Interviewer: How does a nanobody grip helices that mix greasy side chains with charges of both signs, beside an exposed strand? That is the problem posed by this type II toxin-antitoxin system RelE/ParE family toxin from Alphaproteobacteria.

The target is: MRWKIVVHQKALEEIDNLPVEMRAKLARLLEIIQSVGPLGLCEPYAKSLGQKLWEIRLRGKDGIARVIYVALSNQTVGILHAFIKKTQKTPKQALDCAKKRLKEL

The starting nanobody is: DVQLVESGGGVVQPGGSLRLSCVASGYGEIFLYMGWYRQAPGKEREKVAHIRLLGKPVYADSAKGRFTISRDESKNTVYLQMNSLRPEDTAAYYCRAFASRSLSFYWGQGTLVTVSS

Folding the sequences together gives this model.
Amino acid sequence: MRWKIVVHQKALEEIDNLPVEMRAKLARLLEIIQSVGPLGLCEPYAKSLGQKLWEIRLRGKDGIARVIYVALSNQTVGILHAFIKKTQKTPKQALDCAKKRLKEL
Amino acid sequence: DVQLVESGGGVVQPGGSLRLSCVASGYGEIFLYMGWYRQAPGKEREKVAHIRLLGKPVYADSAKGRFTISRDESKNTVYLQMNSLRPEDTAAYYCRAFASRSLSFYWGQGTLVTVSS
Repeated sequence: MRWKIVVHQKALEEIDNLPVEMRAKLARLLEIIQSVGPLGLCEPYAKSLGQKLWEIRLRGKDGIARVIYVALSNQTVGILHAFIKKTQKTPKQALDCAKKRLKEL
Repeated sequence: DVQLVESGGGVVQPGGSLRLSCVASGYGEIFLYMGWYRQAPGKEREKVAHIRLLGKPVYADSAKGRFTISRDESKNTVYLQMNSLRPEDTAAYYCRAFASRSLSFYWGQGTLVTVSS
């Protein structure tokens, strides 16, 4: 049984702009989600942000990328926001961005 | 390994119609986004329409009401039905897609559309 992944249009651009190493790590984690669902990303790989939002951390030589996602109905995961920690964005700004994008899925 | 191949371009009179197709291929890939862009001579490439996996179509203002984007997920193919064509629609039309395994955007090589008398 396979989970579906959908990605917000702005998150597609953000993922495309990640360093190759981080994108490769993200791709492997997304294959796990597709195979066994989001519970296959247990701690320490995923952290709850509250309000059904979750975060993946991707460490690489260029810093730490953070990817915010949500579990949706019908075995679907929505990828909402991807960014590198060095961007000066506060946790609240990132969460607010993800909440807005969730409404736009 | 990802390839996007467009087809369906050609020469058509004003008021005519064309249907563009783009077949996307790649081992094990799911295409999370597929869309159409165009570039007229001397202008920047601009979005025409896109459709995300499980999403609704999105159109640029210049395409609304005249163009329809659709996709056949079983064939990894996206279509652009273009009706009521105008000389201003003359451009090279490019397919763009986001592939799930590489997590990257790709472009096709384009198909030419010429609208003239």

Designer: Nonpolar surface generally wants covering, while buried polar groups need partners. Every structure and binding change here is computed, not measured. Numbering runs sequentially along each chain, without an antibody scheme.

Interviewer: The first step is I30->G + L103->F. Binder I30 in CDR1 grazes target Q34, while L103 in CDR3 nestles among target I15, R23, L26, A27 and L30. Is the variant a stronger predicted binder?

Designer: No, far weaker, with no reliable pose. Phenylalanine may crowd that helical pocket, or glycine may loosen CDR1.

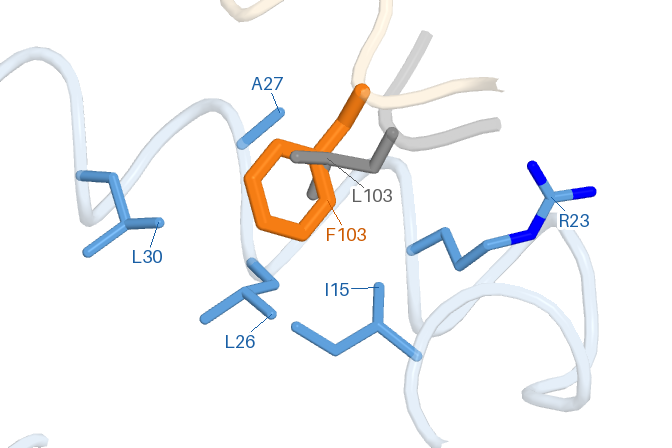
L103->F beside target I15, R23, L26, A27 and L30, with old side chains gray, new ones orange and target residues blue. Here and below, any dashes link polar atoms that lie close in one sampled model; the text counts only contacts that most of the models share.

Interviewer: Binder R52 in CDR2 hydrogen-bonds to the backbone of target V7. Does R52->S outperform the parent sequence in the predictions?

Designer: Yes, and it is carried forward. Serine makes no lasting contact. Binder K47 gains a hydrogen bond to target Q9, while binder L54 leaves target K4. The interface may resettle, but the contacts don't clearly explain the gain.

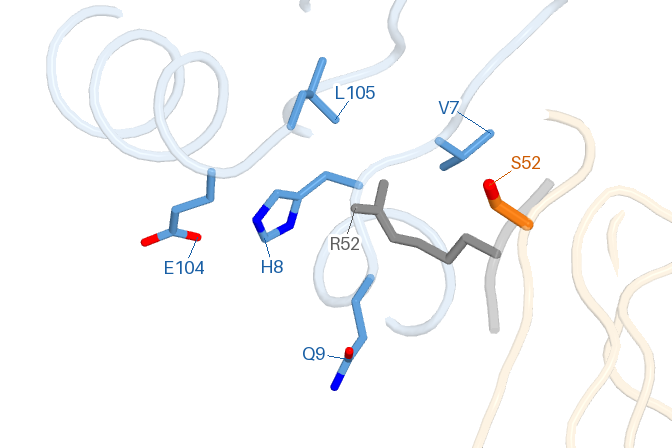
R52->S with target V7, H8, Q9, E104 and L105.

Interviewer: Binder L53 in CDR2 brushes target I5, and F98 in CDR3 rests against target L12, I15 and D16. Tighter or looser predicted binding after L53->W + F98->V?

Designer: Much looser, without a credible pose. Valine may leave the helix uncovered, or tryptophan may crowd the strand.

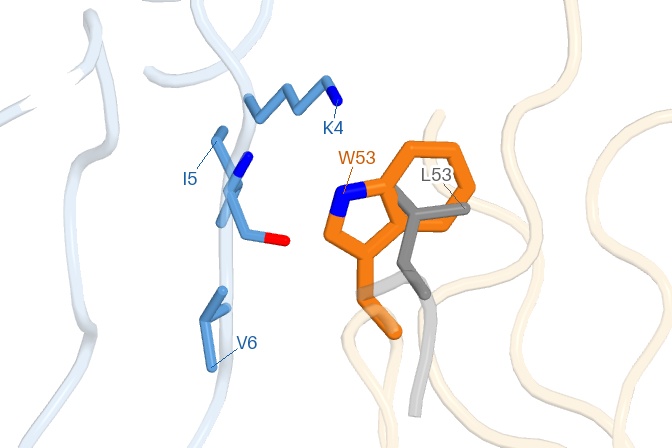
L53->W with target K4, I5 and V6.

Interviewer: Binder R96 forms a salt bridge with target E13, near F98 on that same helix. True or false: R96->Y + F98->Y would beat the parent sequence.

Designer: False, it is predicted to fall far short, and no placement is convincing. Losing the charge pair or burying a hydroxyl could be responsible.

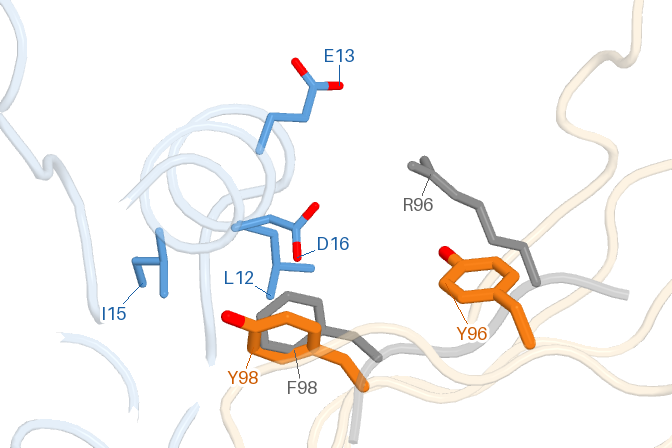
R96->Y + F98->Y with target L12, E13, I15 and D16.

Interviewer: Take F98->H alone, replacing the ring against target L12, I15 and D16. Is that a stronger predicted binder?

Designer: No, far weaker, with no dependable pose. This isolates position 98: a smaller, polar ring probably covers the target's leucine and isoleucine poorly.

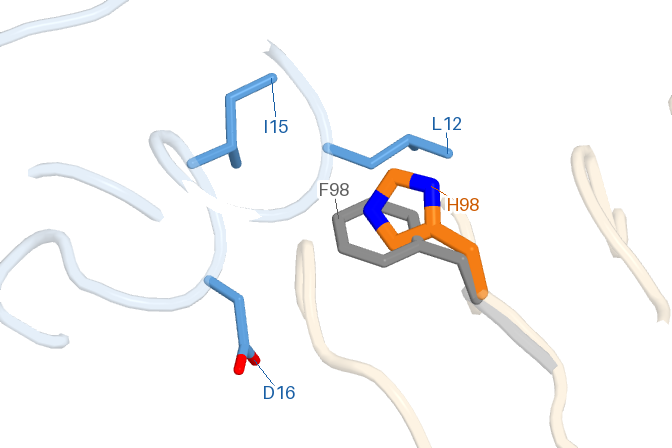
F98->H, laid onto the parent sequence's pose, with target L12, I15 and D16.

Interviewer: Binder L32 touches target V7, S102 makes a backbone hydrogen bond with target R23, and F105 lies along target L12, E13 and D16, bonding to D16 through backbone. Does L32->F + S102->A + F105->V outperform the parent sequence?

Designer: No, it underperforms badly in the model, which cannot place it confidently. Losing the broad ring at 105 is one suspect, crowding at 32 another.

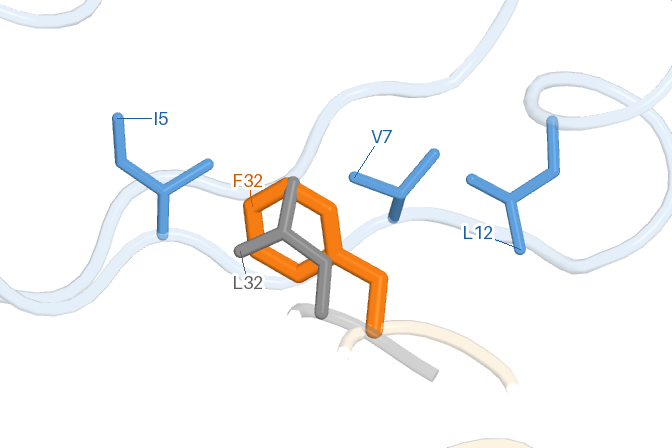
L32->F with target I5, V7 and L12.

Interviewer: S102->D changes only the serine bonded to target R23. Tighter or looser?

Designer: Neither, really, by prediction, so the parent sequence stays. Aspartate only skims R23 and forms no salt bridge. The lost hydrogen bond seems dispensable.

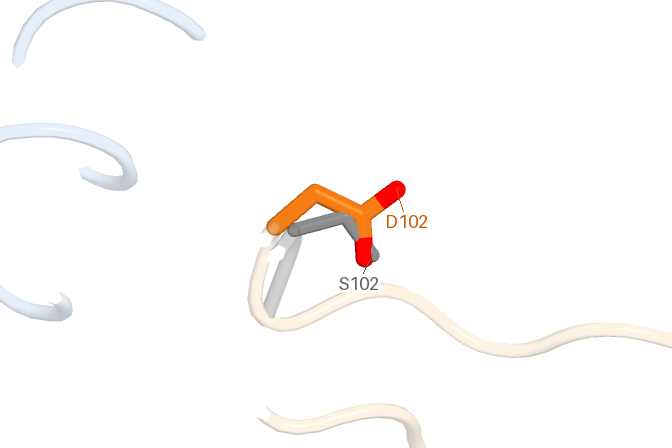
S102->D, with no target residue close enough to draw.

Interviewer: Binder Y33 leans on target L12, R101 grazes target A27 and E31, and S102 has its bond to R23. True or false: Y33->T + R101->S + S102->A would beat the parent sequence.

Designer: False, it is expected to bind less well. T33 still meets L12, S101 skims A27, and A102 keeps the backbone bond. Binder S104 gains a bond to target D16, but L103 loses target R23. Smaller side chains may cover less surface.

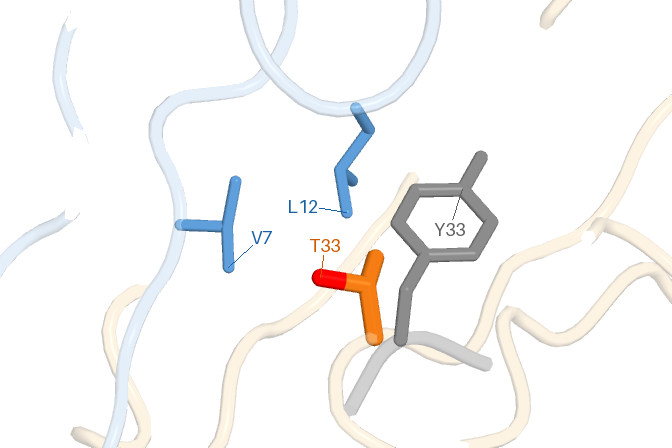
Y33->T with target V7 and L12.

Interviewer: In CDR3, S100 hardly reaches target A27, and S104 hydrogen-bonds to target R23. Is S100->R + S104->R a stronger predicted binder?

Designer: Yes, and it becomes the parent sequence. R100 lies against target L30 and hydrogen-bonds to Q34. R104 forms a salt bridge with target D16 and touches R23, despite their like charges, while binder S102 loses its bond. Arginine's reach and charge probably help, though neither mutation can be credited alone.

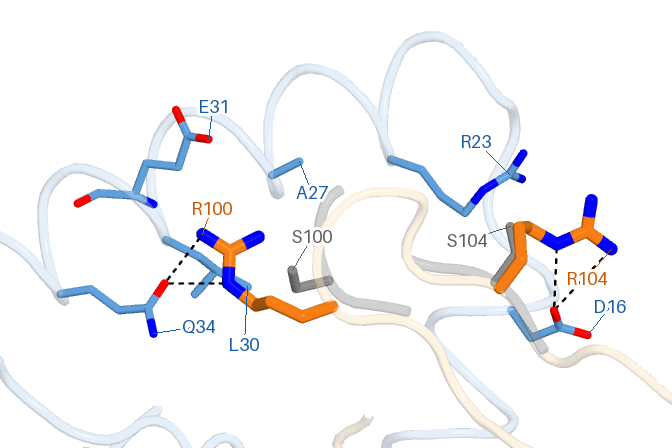
S100->R + S104->R with target D16, R23, A27, L30, E31 and Q34.

Interviewer: R100->S + L103->S removes that arginine from target L30 and Q34, and the leucine from its helical pocket. Does it outperform the parent sequence?

Designer: No, predicted binding is far poorer, with no trustworthy pose. Earlier designs dock with serine at 100, so I suspect the emptied pocket.

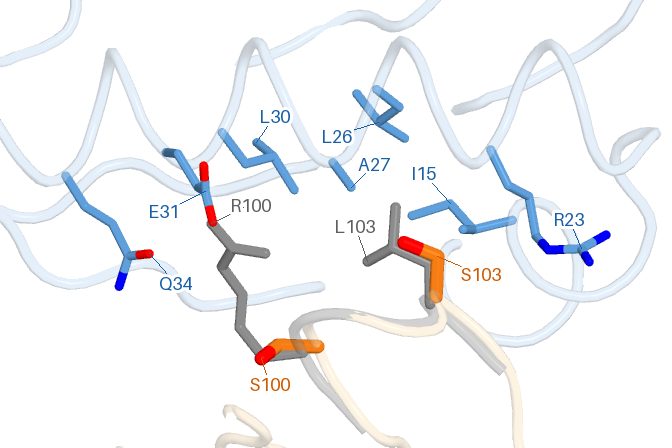
R100->S + L103->S, laid onto the parent sequence's pose, with target I15, R23, L26, A27, L30, E31 and Q34.

Interviewer: Binder I30 and S52 have no stable contacts, and L53 brushes target K4 and I5. Tighter or looser after I30->T + S52->R + L53->Y?

Designer: Tighter, the model says, and all three are kept. T30 has no steady partner, and Y53 skims target K4, I5 and V6. R52 hydrogen-bonds to the backbones of target V7 and E104 and touches H8, Q9 and L105. Since removing this arginine helped earlier, its value may depend on its neighbors.

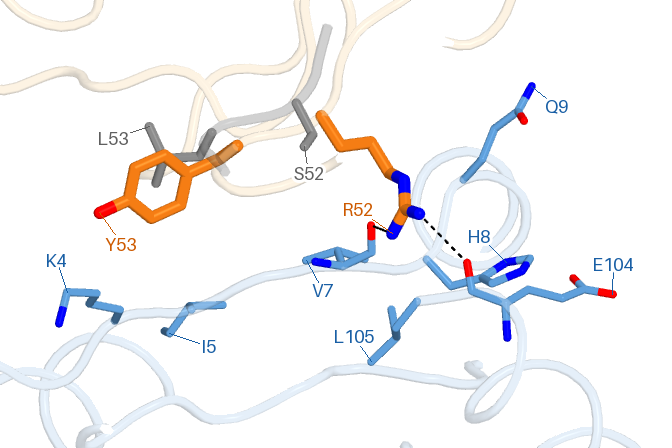
S52->R + L53->Y with target K4, I5, V7, H8, Q9, E104 and L105.

Interviewer: Binder Y53 lightly meets that strand, and F105 covers target L12, E13 and D16. True or false: Y53->F + F105->K would beat the parent sequence.

Designer: False, it is predicted to do far worse, and its pose is uncertain. Lysine might suit the nearby acids, but probably cannot replace a flat ring against L12.

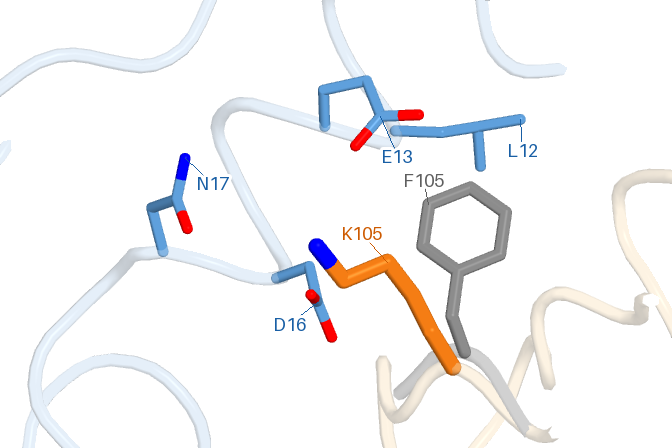
F105->K, laid onto the parent sequence's pose, with target L12, E13, D16 and N17.

Interviewer: What about F105->H alone, at those same three residues? A stronger predicted binder?

Designer: No, far weaker. Histidine still touches all three, but the backbone bond to D16 disappears, and binder R52 loses target Q9. The smaller, polar ring may sit less snugly.

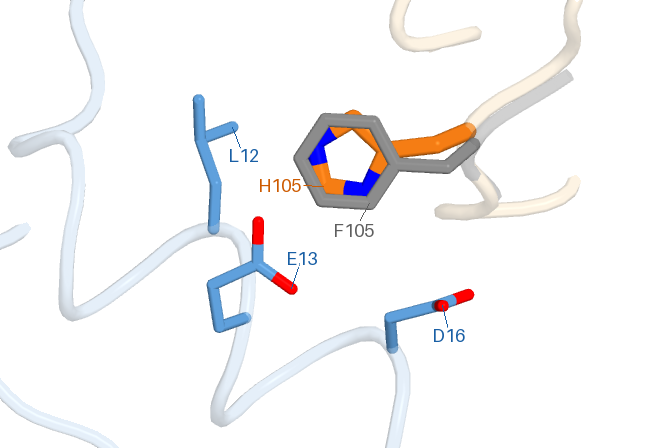
F105->H with target L12, E13 and D16.

Interviewer: Binder R52 bridges the target's strand and C-terminus, S102 grazes target R23, and F105 lies on the helix. Does R52->P + S102->E + F105->Y outperform the parent sequence?

Designer: No, it underperforms heavily in the prediction. P52 holds no contact, and binder R100 loses its bond to target Q34. Yet E102 makes a backbone bond with target R23, and Y105 keeps the ring's contacts while hydrogen-bonding to E13. Proline may distort CDR2.

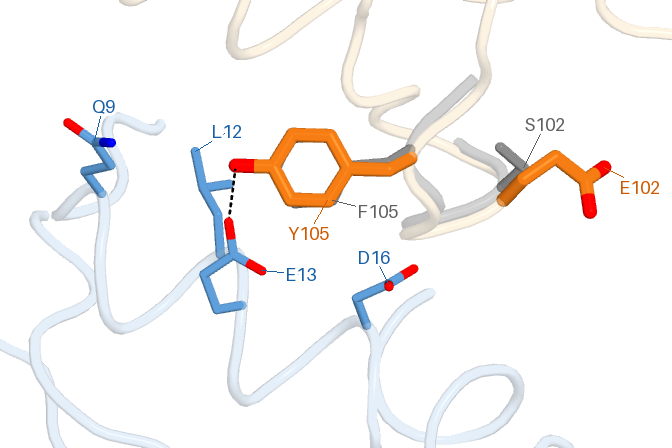
S102->E + F105->Y with target Q9, L12, E13 and D16.

Interviewer: Binder H50 rests on target Q9, R52 bonds to target V7 and E104, and F105 covers L12, E13 and D16. Tighter or looser after H50->N + R52->V + F105->N?

Designer: Looser, as modelled. N50 only brushes Q9, and V52 keeps just target L105. N105 touches L12 and hydrogen-bonds to its backbone and to D16. Binder L32 gains target I5 and V7, and Y33 gains Q9, but L54 loses K4 and V6. The new contacts apparently don't repay those lost.

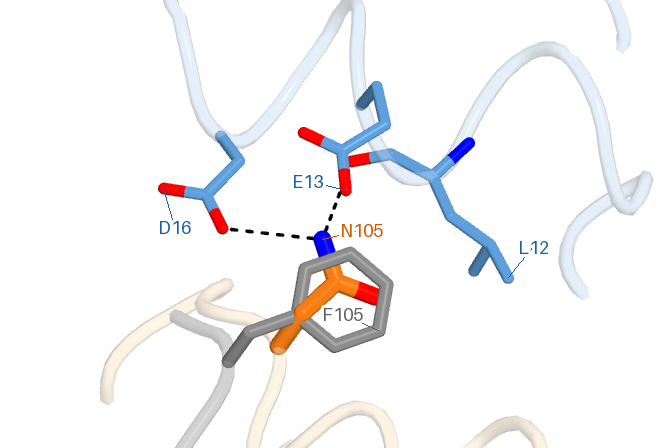
F105->N with target L12, E13 and D16.

Interviewer: Binder Y33 and F105 both touch target L12. True or false: Y33->F + F105->Y would beat the parent sequence.

Designer: False, they are predicted to tie, so neither mutation is kept. Both rings hold their contacts, Y105 adds a hydrogen bond to target E13, and binder R52 reaches L12. The rings seem to matter more than their hydroxyls.

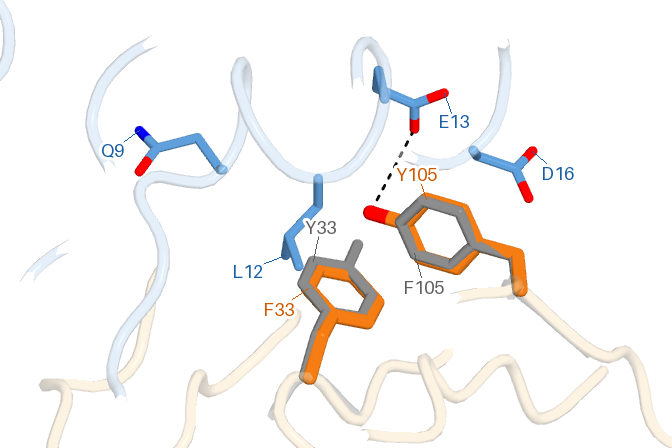
Y33->F + F105->Y with target Q9, L12, E13 and D16.

Interviewer: Which design comes out best overall?

Designer: The one carrying I30->T + L53->Y + S100->R + S104->R, with arginine restored at 52. It is predicted to bind far better than the start, with a confident interface in which R100 also forms a salt bridge with target E31.

Its sequence is: DVQLVESGGGVVQPGGSLRLSCVASGYGETFLYMGWYRQAPGKEREKVAHIRYLGKPVYADSAKGRFTISRDESKNTVYLQMNSLRPEDTAAYYCRAFARRSLRFYWGQGTLVTVSS

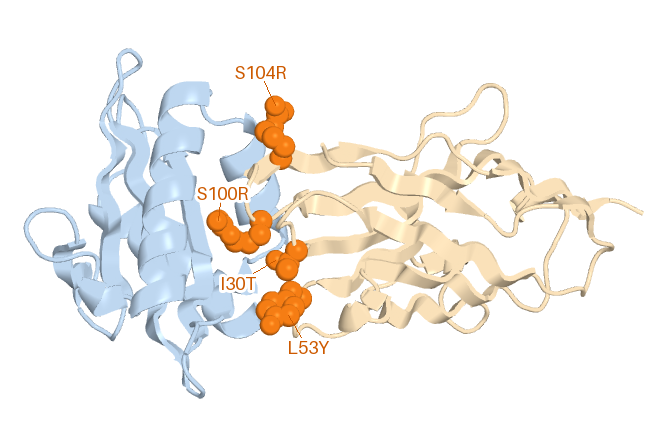
The final complex, target pale blue and binder pale orange, with side chains that differ from the start as orange spheres.

Interviewer: So what does this target want?

Designer: The predictions favor a nonpolar core: binder L103 in the helical pocket, F98 over target L12 and I15, and phenylalanine or tyrosine at 33 and 105 against L12. Around it they favor arginines, with binder R96 at target E13, R104 at D16, and R100 at E31 and Q34. In the final CDR2, R52 bonds to target backbone while L54 covers K4 and V6. Position 102 seems tolerant. Avoid histidine at 98 or 105, the clearest single-mutation losses. On the less certain evidence of combined mutations, also avoid shrinking the core residues, enlarging L103, or putting proline at 52.